Design review of a minibinder against flavin reductase

The starting design was a 71-residue minibinder that laid its second and third helices against a flavin reductase from Actinomycetota. All structures and changes in binding described here were predicted by computation, not measured.

Target: MTAIDHNARKAPHPDAGPAEVSPAELREAMGHFATGVTVITSVDACGEPVGTTANAVTSLSLDPPLVLVCFDLNSSTLAAIRGHGAFAVNVLGHRQRHLSANFARRGLSAVWDEVRHHRGPTGSPRLADVIAVIECTVEHALPGGDHEIVIGRVRHVATGGEDGTPLLFWRGRYASIDGQLSA

Starting design: MKNFTEEEKKKIEKFYKNIPDNAKEFLEFALEDADKETPEVAKKMIAGTMAYIKRKMKRLQKRGQKEAEQN

Predicted starting complex, target first:
Amino acid sequence: MTAIDHNARKAPHPDAGPAEVSPAELREAMGHFATGVTVITSVDACGEPVGTTANAVTSLSLDPPLVLVCFDLNSSTLAAIRGHGAFAVNVLGHRQRHLSANFARRGLSAVWDEVRHHRGPTGSPRLADVIAVIECTVEHALPGGDHEIVIGRVRHVATGGEDGTPLLFWRGRYASIDGQLSA
Amino acid sequence: MKNFTEEEKKKIEKFYKNIPDNAKEFLEFALEDADKETPEVAKKMIAGTMAYIKRKMKRLQKRGQKEAEQN
């Protein structure tokens, strides 16, 4: 027998040491998953616009229509969303790299003076010239490590822009579509 | 402005006349989008945009008054 110590033949997995994936390893691997780029917008308690660049955005459900966005717990846009109860997902076009860069920087209130925008039907800012906008009310918010998952119920959508070509993010760099593959 | 009553149009036009040119662009953009919406949605969009413009103008006016008083 053989049941004699079949545990000894299952050598311990290398989980006996510090084998966790580092943040750098995860960031590198996830960087190979190309994404679009968005600016998530909302309104703070004073009625002023807020926004942050995000690419951790996904469709969640068609019925009911849900999306989700992941925010750093320290995000001022997340704090505003909690109070406002709504947000807009502004999907950026390839010519809008400057907006992505500007909204990725913390504390730049002056960025709002340099971009055309208006309030959408949820009261959330819609940015000009985006390729799509998805306006949501907050459905749920869930913890996710150092982030919060915000599930949005989609209330209004619009697509626009004659070009429609998206801004992409891949391997830590902005990119655009060079061509389309045949079916 | 197909989504607005004549009274609402008059209020919007008066507001438009009395705001600076850079604020006119924001309102023009909102009005263009509002034409693509239902009347209820359009009304919310324009009201929110006008309120934002009013707040922004009020802050600029206060800053100008402080500068003039200090000179």

The interface centred on the target strand from His117 to Gly120. From binder helix 2, Phe29 lay across target Arg116, His117, His118, Leu127 and Ala128, while the binder's Ala30 and Asp33 met target His118. Helix 3 ran from target Pro121 to target Gly47 and Glu48. Each mutant was made from the best design so far, called the baseline.

1. Relative to the baseline, Glu25→Ser + Phe29→Leu + Lys44→Glu + Met45→Trp made a poorer predicted binder. The mutant could not be placed reliably. Leucine may have covered less of the patch under Phe29, and tryptophan may have crowded target Gly120 and Pro121, where Met45 had rested.

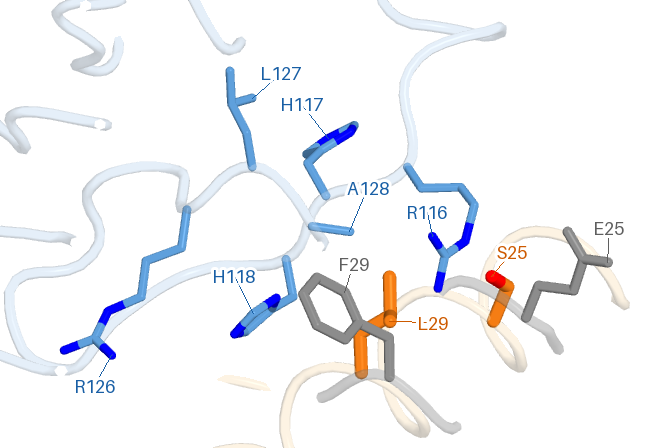
Phe29→Leu and Glu25→Ser near target Arg116, His118 and Leu127, with old side chains gray, new ones orange and target residues blue. In every panel, a dashed line is a polar contact in that particular model; the discussion ignores those that don't recur across predictions.

2. As a variant of the baseline, Phe26→Asp + Gln65→Glu was a far stronger predicted binder and was carried forward. Phe26 had only grazed the target, whereas Asp26 lay against target His117 and hydrogen-bonded to its backbone. Binder Glu25 also settled against target Arg116. Position 65 made no lasting contact, so the likelier cause was the short carboxylate, a good acceptor for an exposed backbone NH.

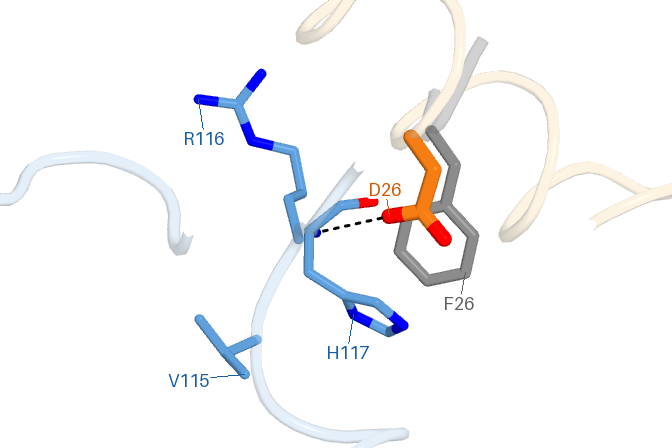
Phe26→Asp beside target Val115, Arg116 and His117.

3. The binder bearing Glu32→Val + Arg55→Val + Lys56→Arg + Arg59→Phe was predicted to underperform the baseline badly. Its placement was uncertain. Arg55 had hydrogen-bonded to the backbone of target Gly47, and Arg59 had paired with target Glu48, roles that neither valine nor phenylalanine could fill.

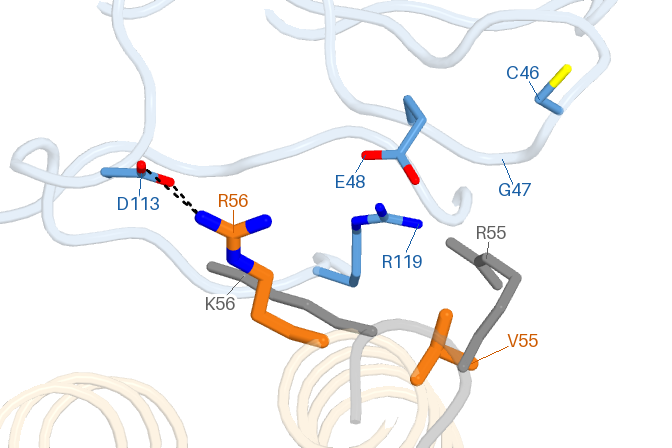
Arg55→Val and Lys56→Arg near target Gly47, Glu48 and Asp113.

4. The Asp33→Ser + Glu37→Gln + Thr49→Ile + Lys56→Tyr mutant was expected to bind far less tightly than the baseline. No dependable pose emerged. Isoleucine lacked the hydroxyl of Thr49, which had bonded to the backbone of target Arg119, and tyrosine could not reproduce the salt bridge from Lys56 to target Asp113. Either loss may have contributed.

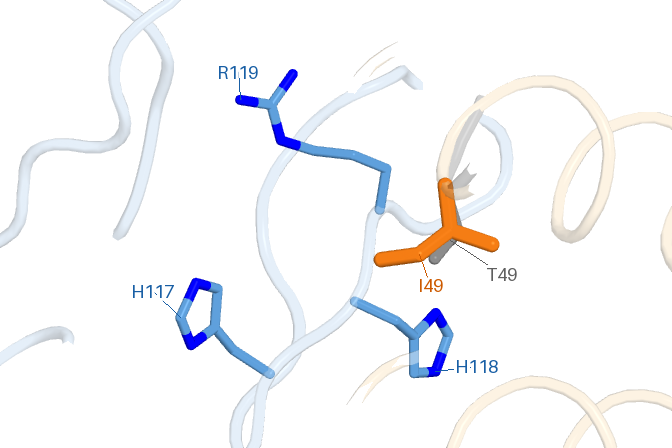
Thr49→Ile, overlaid on the baseline pose, near target His118 and Arg119.

5. Against the baseline, Glu25→Leu + Asp33→Glu + Met45→His + Arg55→Ala gave a much poorer predicted binder. Asp33 had hydrogen-bonded to target His118, and glutamate, although equally charged, may have been too long for that geometry. Alanine also removed the side chain that had reached target Gly47. The new contacts remained unresolved.

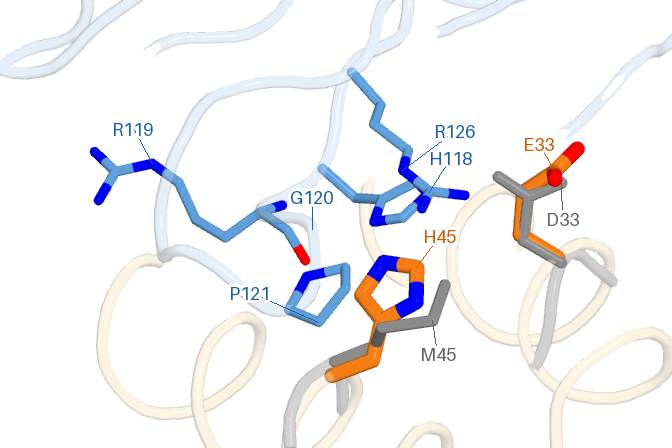
Met45→His and Asp33→Glu, overlaid on the baseline pose, near target His118, Pro121 and Arg126.

6. Ala30→Ile + Asp33→Asn + Arg55→Leu + Arg59→Leu was modelled as a far weaker binder than the baseline. It had no well-defined position on the target. The replacements added bulk and removed a charge beside target His118, and took away both arginines facing target Gly47 and Glu48, so two regions probably suffered together.

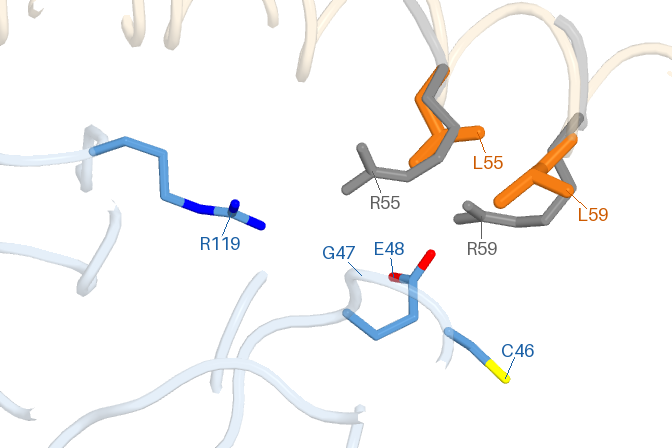
Arg55→Leu and Arg59→Leu, overlaid on the baseline pose, near target Gly47 and Glu48.

7. The binder bearing Asp26→Thr + Phe29→Val + Val41→Tyr + Met45→Ser fell far below the baseline in predicted binding. Thr26 lacked the backbone bond to target His117, Val29 only brushed the patch that phenylalanine had covered, and binder Tyr52 lost its hydrogen bond to target His117. New hydrogen bonds, including Tyr41 to target Arg126 and Ser45 to target His118 and Arg119, apparently did not compensate.

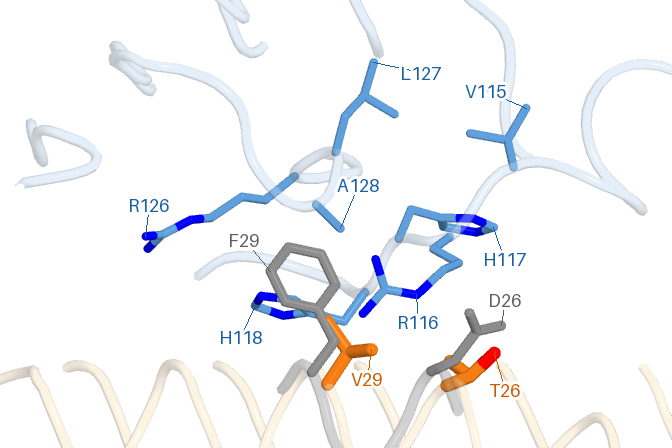
Phe29→Val and Asp26→Thr near target Arg116, His117, His118 and Ala128.

8. The Ala30→Ile + Asp33→Glu + Met45→Phe + Lys56→Asn mutant was predicted to hold the target far less tightly than the baseline. It could not be positioned with confidence. Ala30, Asp33 and Met45 had fitted against the target from His118 to Pro121, and enlarging all three may have pushed the helices away.

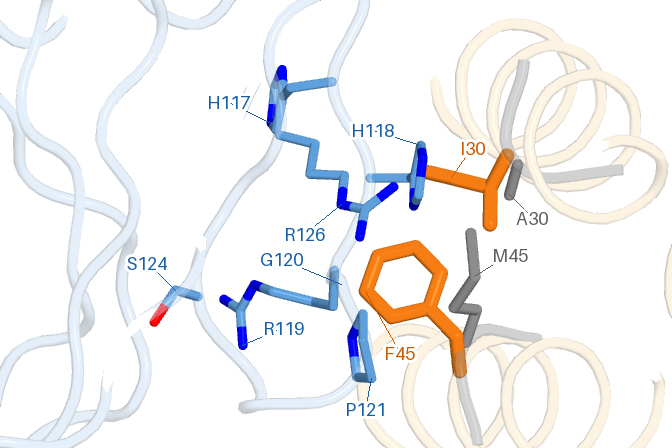
Met45→Phe and Ala30→Ile, overlaid on the baseline pose, near target His118, Gly120 and Pro121.

9. Relative to the baseline, Glu32→Asp + Glu37→Arg + Met45→Arg + Tyr52→Met made predicted binding much poorer. Tyr52 had rested on target Pro49, His117 and Arg119 and hydrogen-bonded to the histidine; methionine offered neither ring nor hydroxyl. The new arginines may also have been repelled by target Arg126, though the pose was too uncertain to tell.

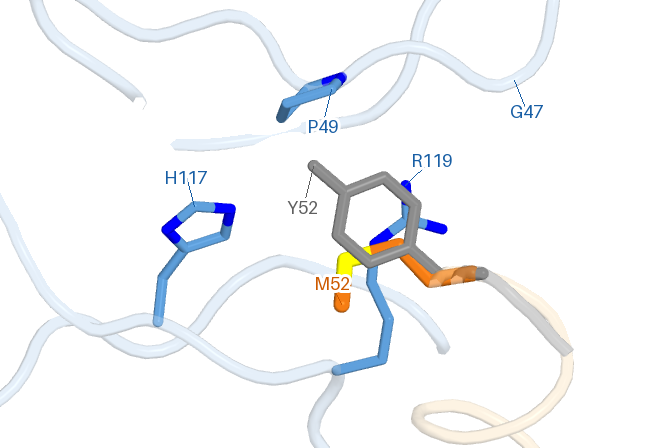
Tyr52→Met, overlaid on the baseline pose, near target Pro49, His117 and Arg119.

10. As a variant of the baseline, Phe29→Tyr + Ala30→Ile was a far weaker predicted binder. No trustworthy arrangement was found. Both original residues had touched target His118, so there may have been little room for an added hydroxyl, a branched side chain, or both.

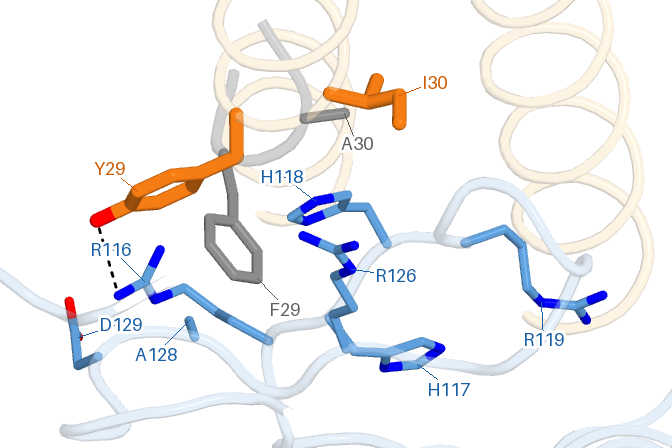
Phe29→Tyr and Ala30→Ile near target Arg116, His118 and Ala128.

11. The binder bearing Glu25→Asp + Ala30→Met + Lys44→Leu + Met45→Gln underperformed the baseline by a wide computed margin. Its contacts could not be assigned. Methionine may have overfilled the space between position 30 and target His118, while glutamine put a polar amide where Met45 had covered target Gly120 and Pro121.

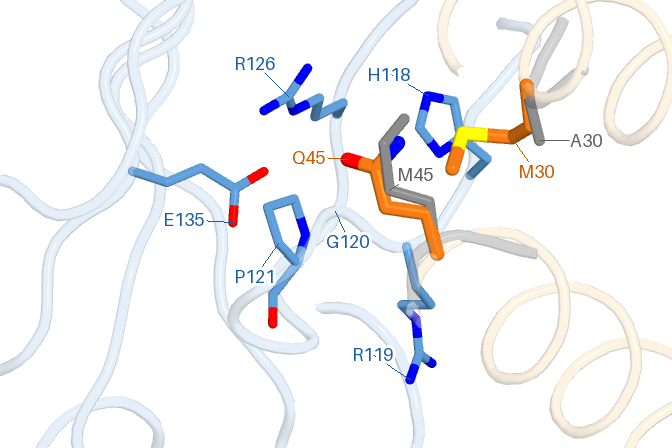
Met45→Gln and Ala30→Met, overlaid on the baseline pose, near target His118, Gly120 and Pro121.

12. The Met45→Lys + Arg55→Phe mutant was expected to bind much less tightly than the baseline. Its orientation was unclear. Lysine brought a charge to the largely nonpolar contact with target Gly120 and Pro121, and phenylalanine could not donate the hydrogen bond to target Gly47. Either could explain the drop.

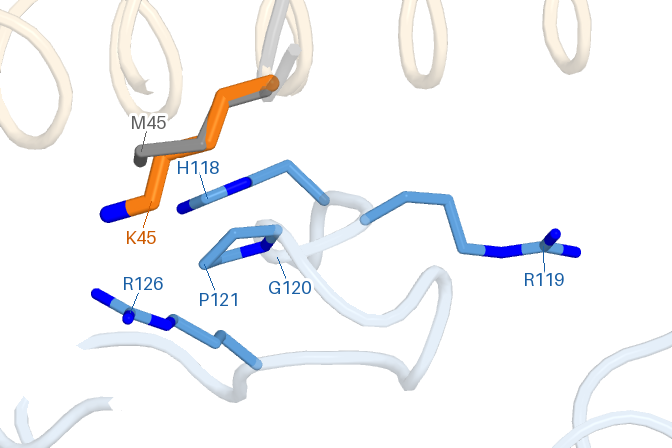
Met45→Lys, overlaid on the baseline pose, near target Gly120, Pro121 and Arg126.

13. Compared with the baseline, Asp33→Trp + Val41→Ile + Gly48→Gln + Thr49→Tyr produced a far poorer predicted binder. No convincing complex emerged. Asp33 and Thr49 had both sat against target His118 and hydrogen-bonded to the strand, and large aromatic rings probably could not fit in their place.

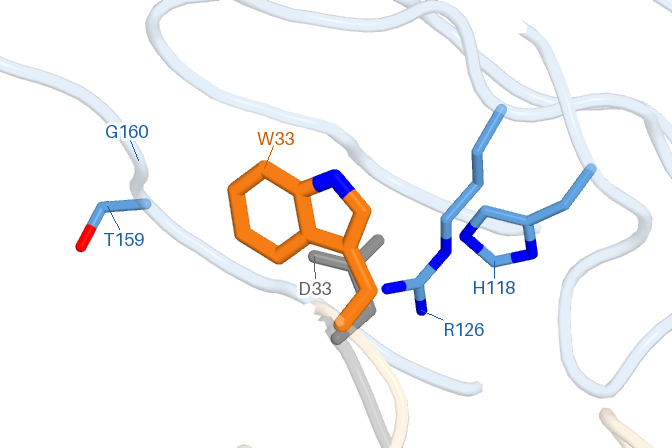
Asp33→Trp, overlaid on the baseline pose, near target His118 and Arg126.

14. Asn22→Lys + Ile53→Leu + Met57→Ala + Lys62→Ala was modelled as a stronger binder than the baseline and replaced it. Unlike the shorter asparagine, Lys22 hydrogen-bonded to the backbone of target Asp113. Binder Arg63 took over from Lys56 as that aspartate's salt-bridge partner, and binder Lys44 settled against target Pro121. The other three replacements made no lasting contact but may have adjusted helix 3, so Lys22 could not be given sole credit.

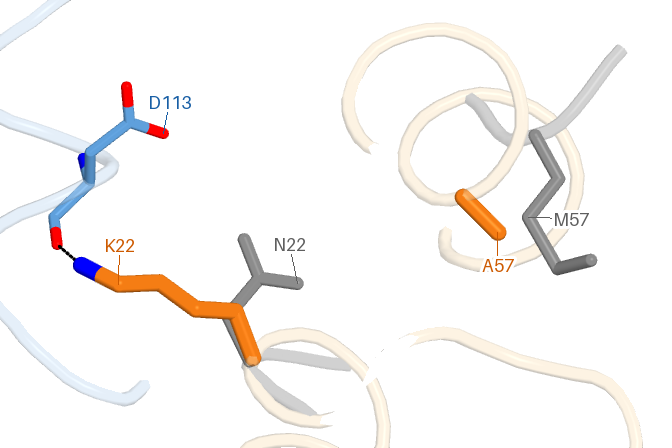
Asn22→Lys and Met57→Ala, shown with target Asp113.

15. The binder bearing Glu37→Ser + Thr38→Pro + Gly48→Glu + Ala51→Pro was predicted to outperform the baseline and was carried forward. Binder Gly48 had skimmed target Arg119, whereas its replacement lay against target Gly123. Binder Glu32 gained a salt bridge to target Arg116, but those from Glu37 to target Arg126 and from Arg63 to target Asp113 disappeared. Neither proline made steady contact, and these exchanges did not clearly explain the gain.

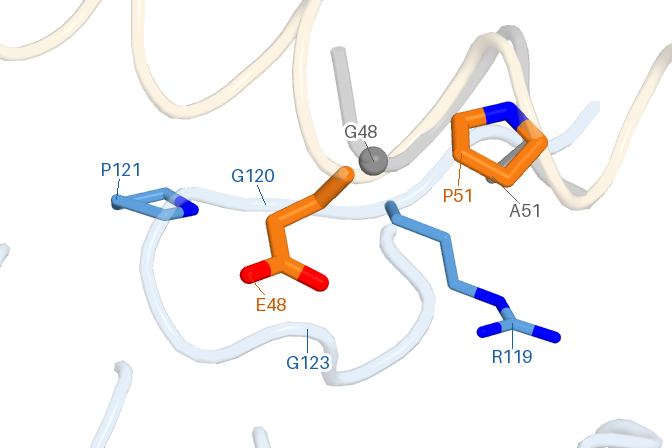
Gly48→Glu and Ala51→Pro, shown with target Arg119, Pro121 and Gly123.

16. The Ala30→Asn + Val41→Thr mutant was computed to bind far less tightly than the baseline. It could not be located reliably on the target. Asparagine added size and polarity beside target His118, and threonine introduced a hydroxyl where valine had touched target Pro121. Burying either polar group without a partner may have been costly.

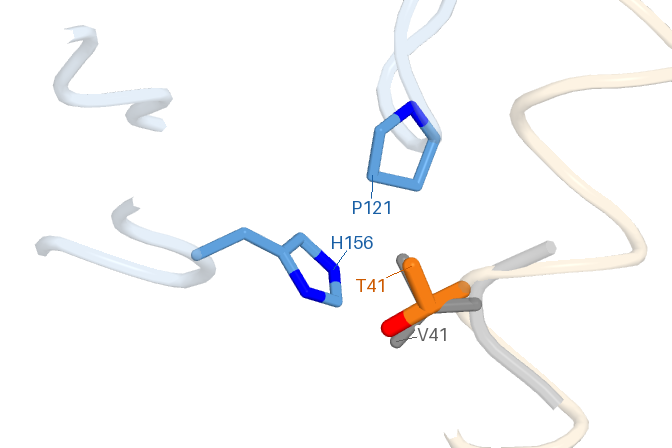
Val41→Thr, overlaid on the baseline pose, near target Pro121 and His156.

17. Relative to the baseline, Phe29→Asn + Val41→Gln + Arg55→Tyr + Lys56→Arg made a much poorer predicted binder. Its binding mode was undetermined. Asparagine was unlikely to match the broad footprint of Phe29, and tyrosine could not keep the salt bridge that Arg55 by then made with target Glu48.

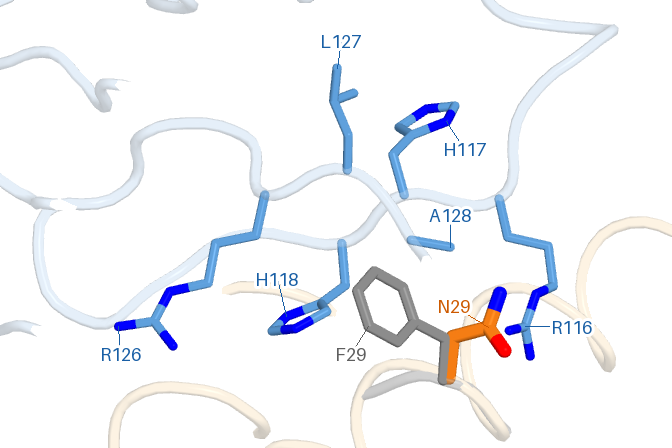
Phe29→Asn, overlaid on the baseline pose, near target Arg116, His118 and Leu127.

The best design was mutant 15, which also carried the replacements of mutants 2 and 14 and was predicted to bind far better than the start.

Final design: MKNFTEEEKKKIEKFYKNIPDKAKEDLEFALEDADKSPPEVAKKMIAETMPYLKRKAKRLQARGEKEAEQN

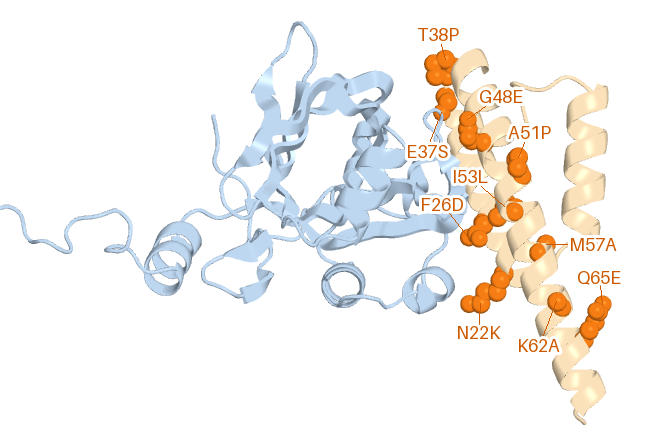
The final complex, with the target pale blue, the binder pale orange and side chains that differ from the start as orange spheres.

The predictions favored a close fit around the target strand from His117 to Gly120, although no replacement was tested alone. On binder helix 2, that meant a short hydrogen-bond acceptor at 26 for the backbone of target His117, a phenyl ring at 29, and alanine at 30 and aspartate at 33 against target His118. On helix 3, it meant nonpolar Val41 and Met45 over target Pro121, the small hydroxyl side chain of Thr49 against the strand, and Tyr52 between target Pro49, His117 and Arg119.

At the rim, the favored design used Arg55 and Arg59 to meet target Glu48, Lys22 to reach the backbone of target Asp113, and Glu32 to pair with target Arg116. The salt bridges from binder positions 37 and 56 appeared dispensable. Predicted gains came from changing positions with little or only peripheral contact. The predictions disfavored combinations that enlarged binder positions 30 or 33, replaced Phe29 or Met45, or removed the arginines facing target Glu48.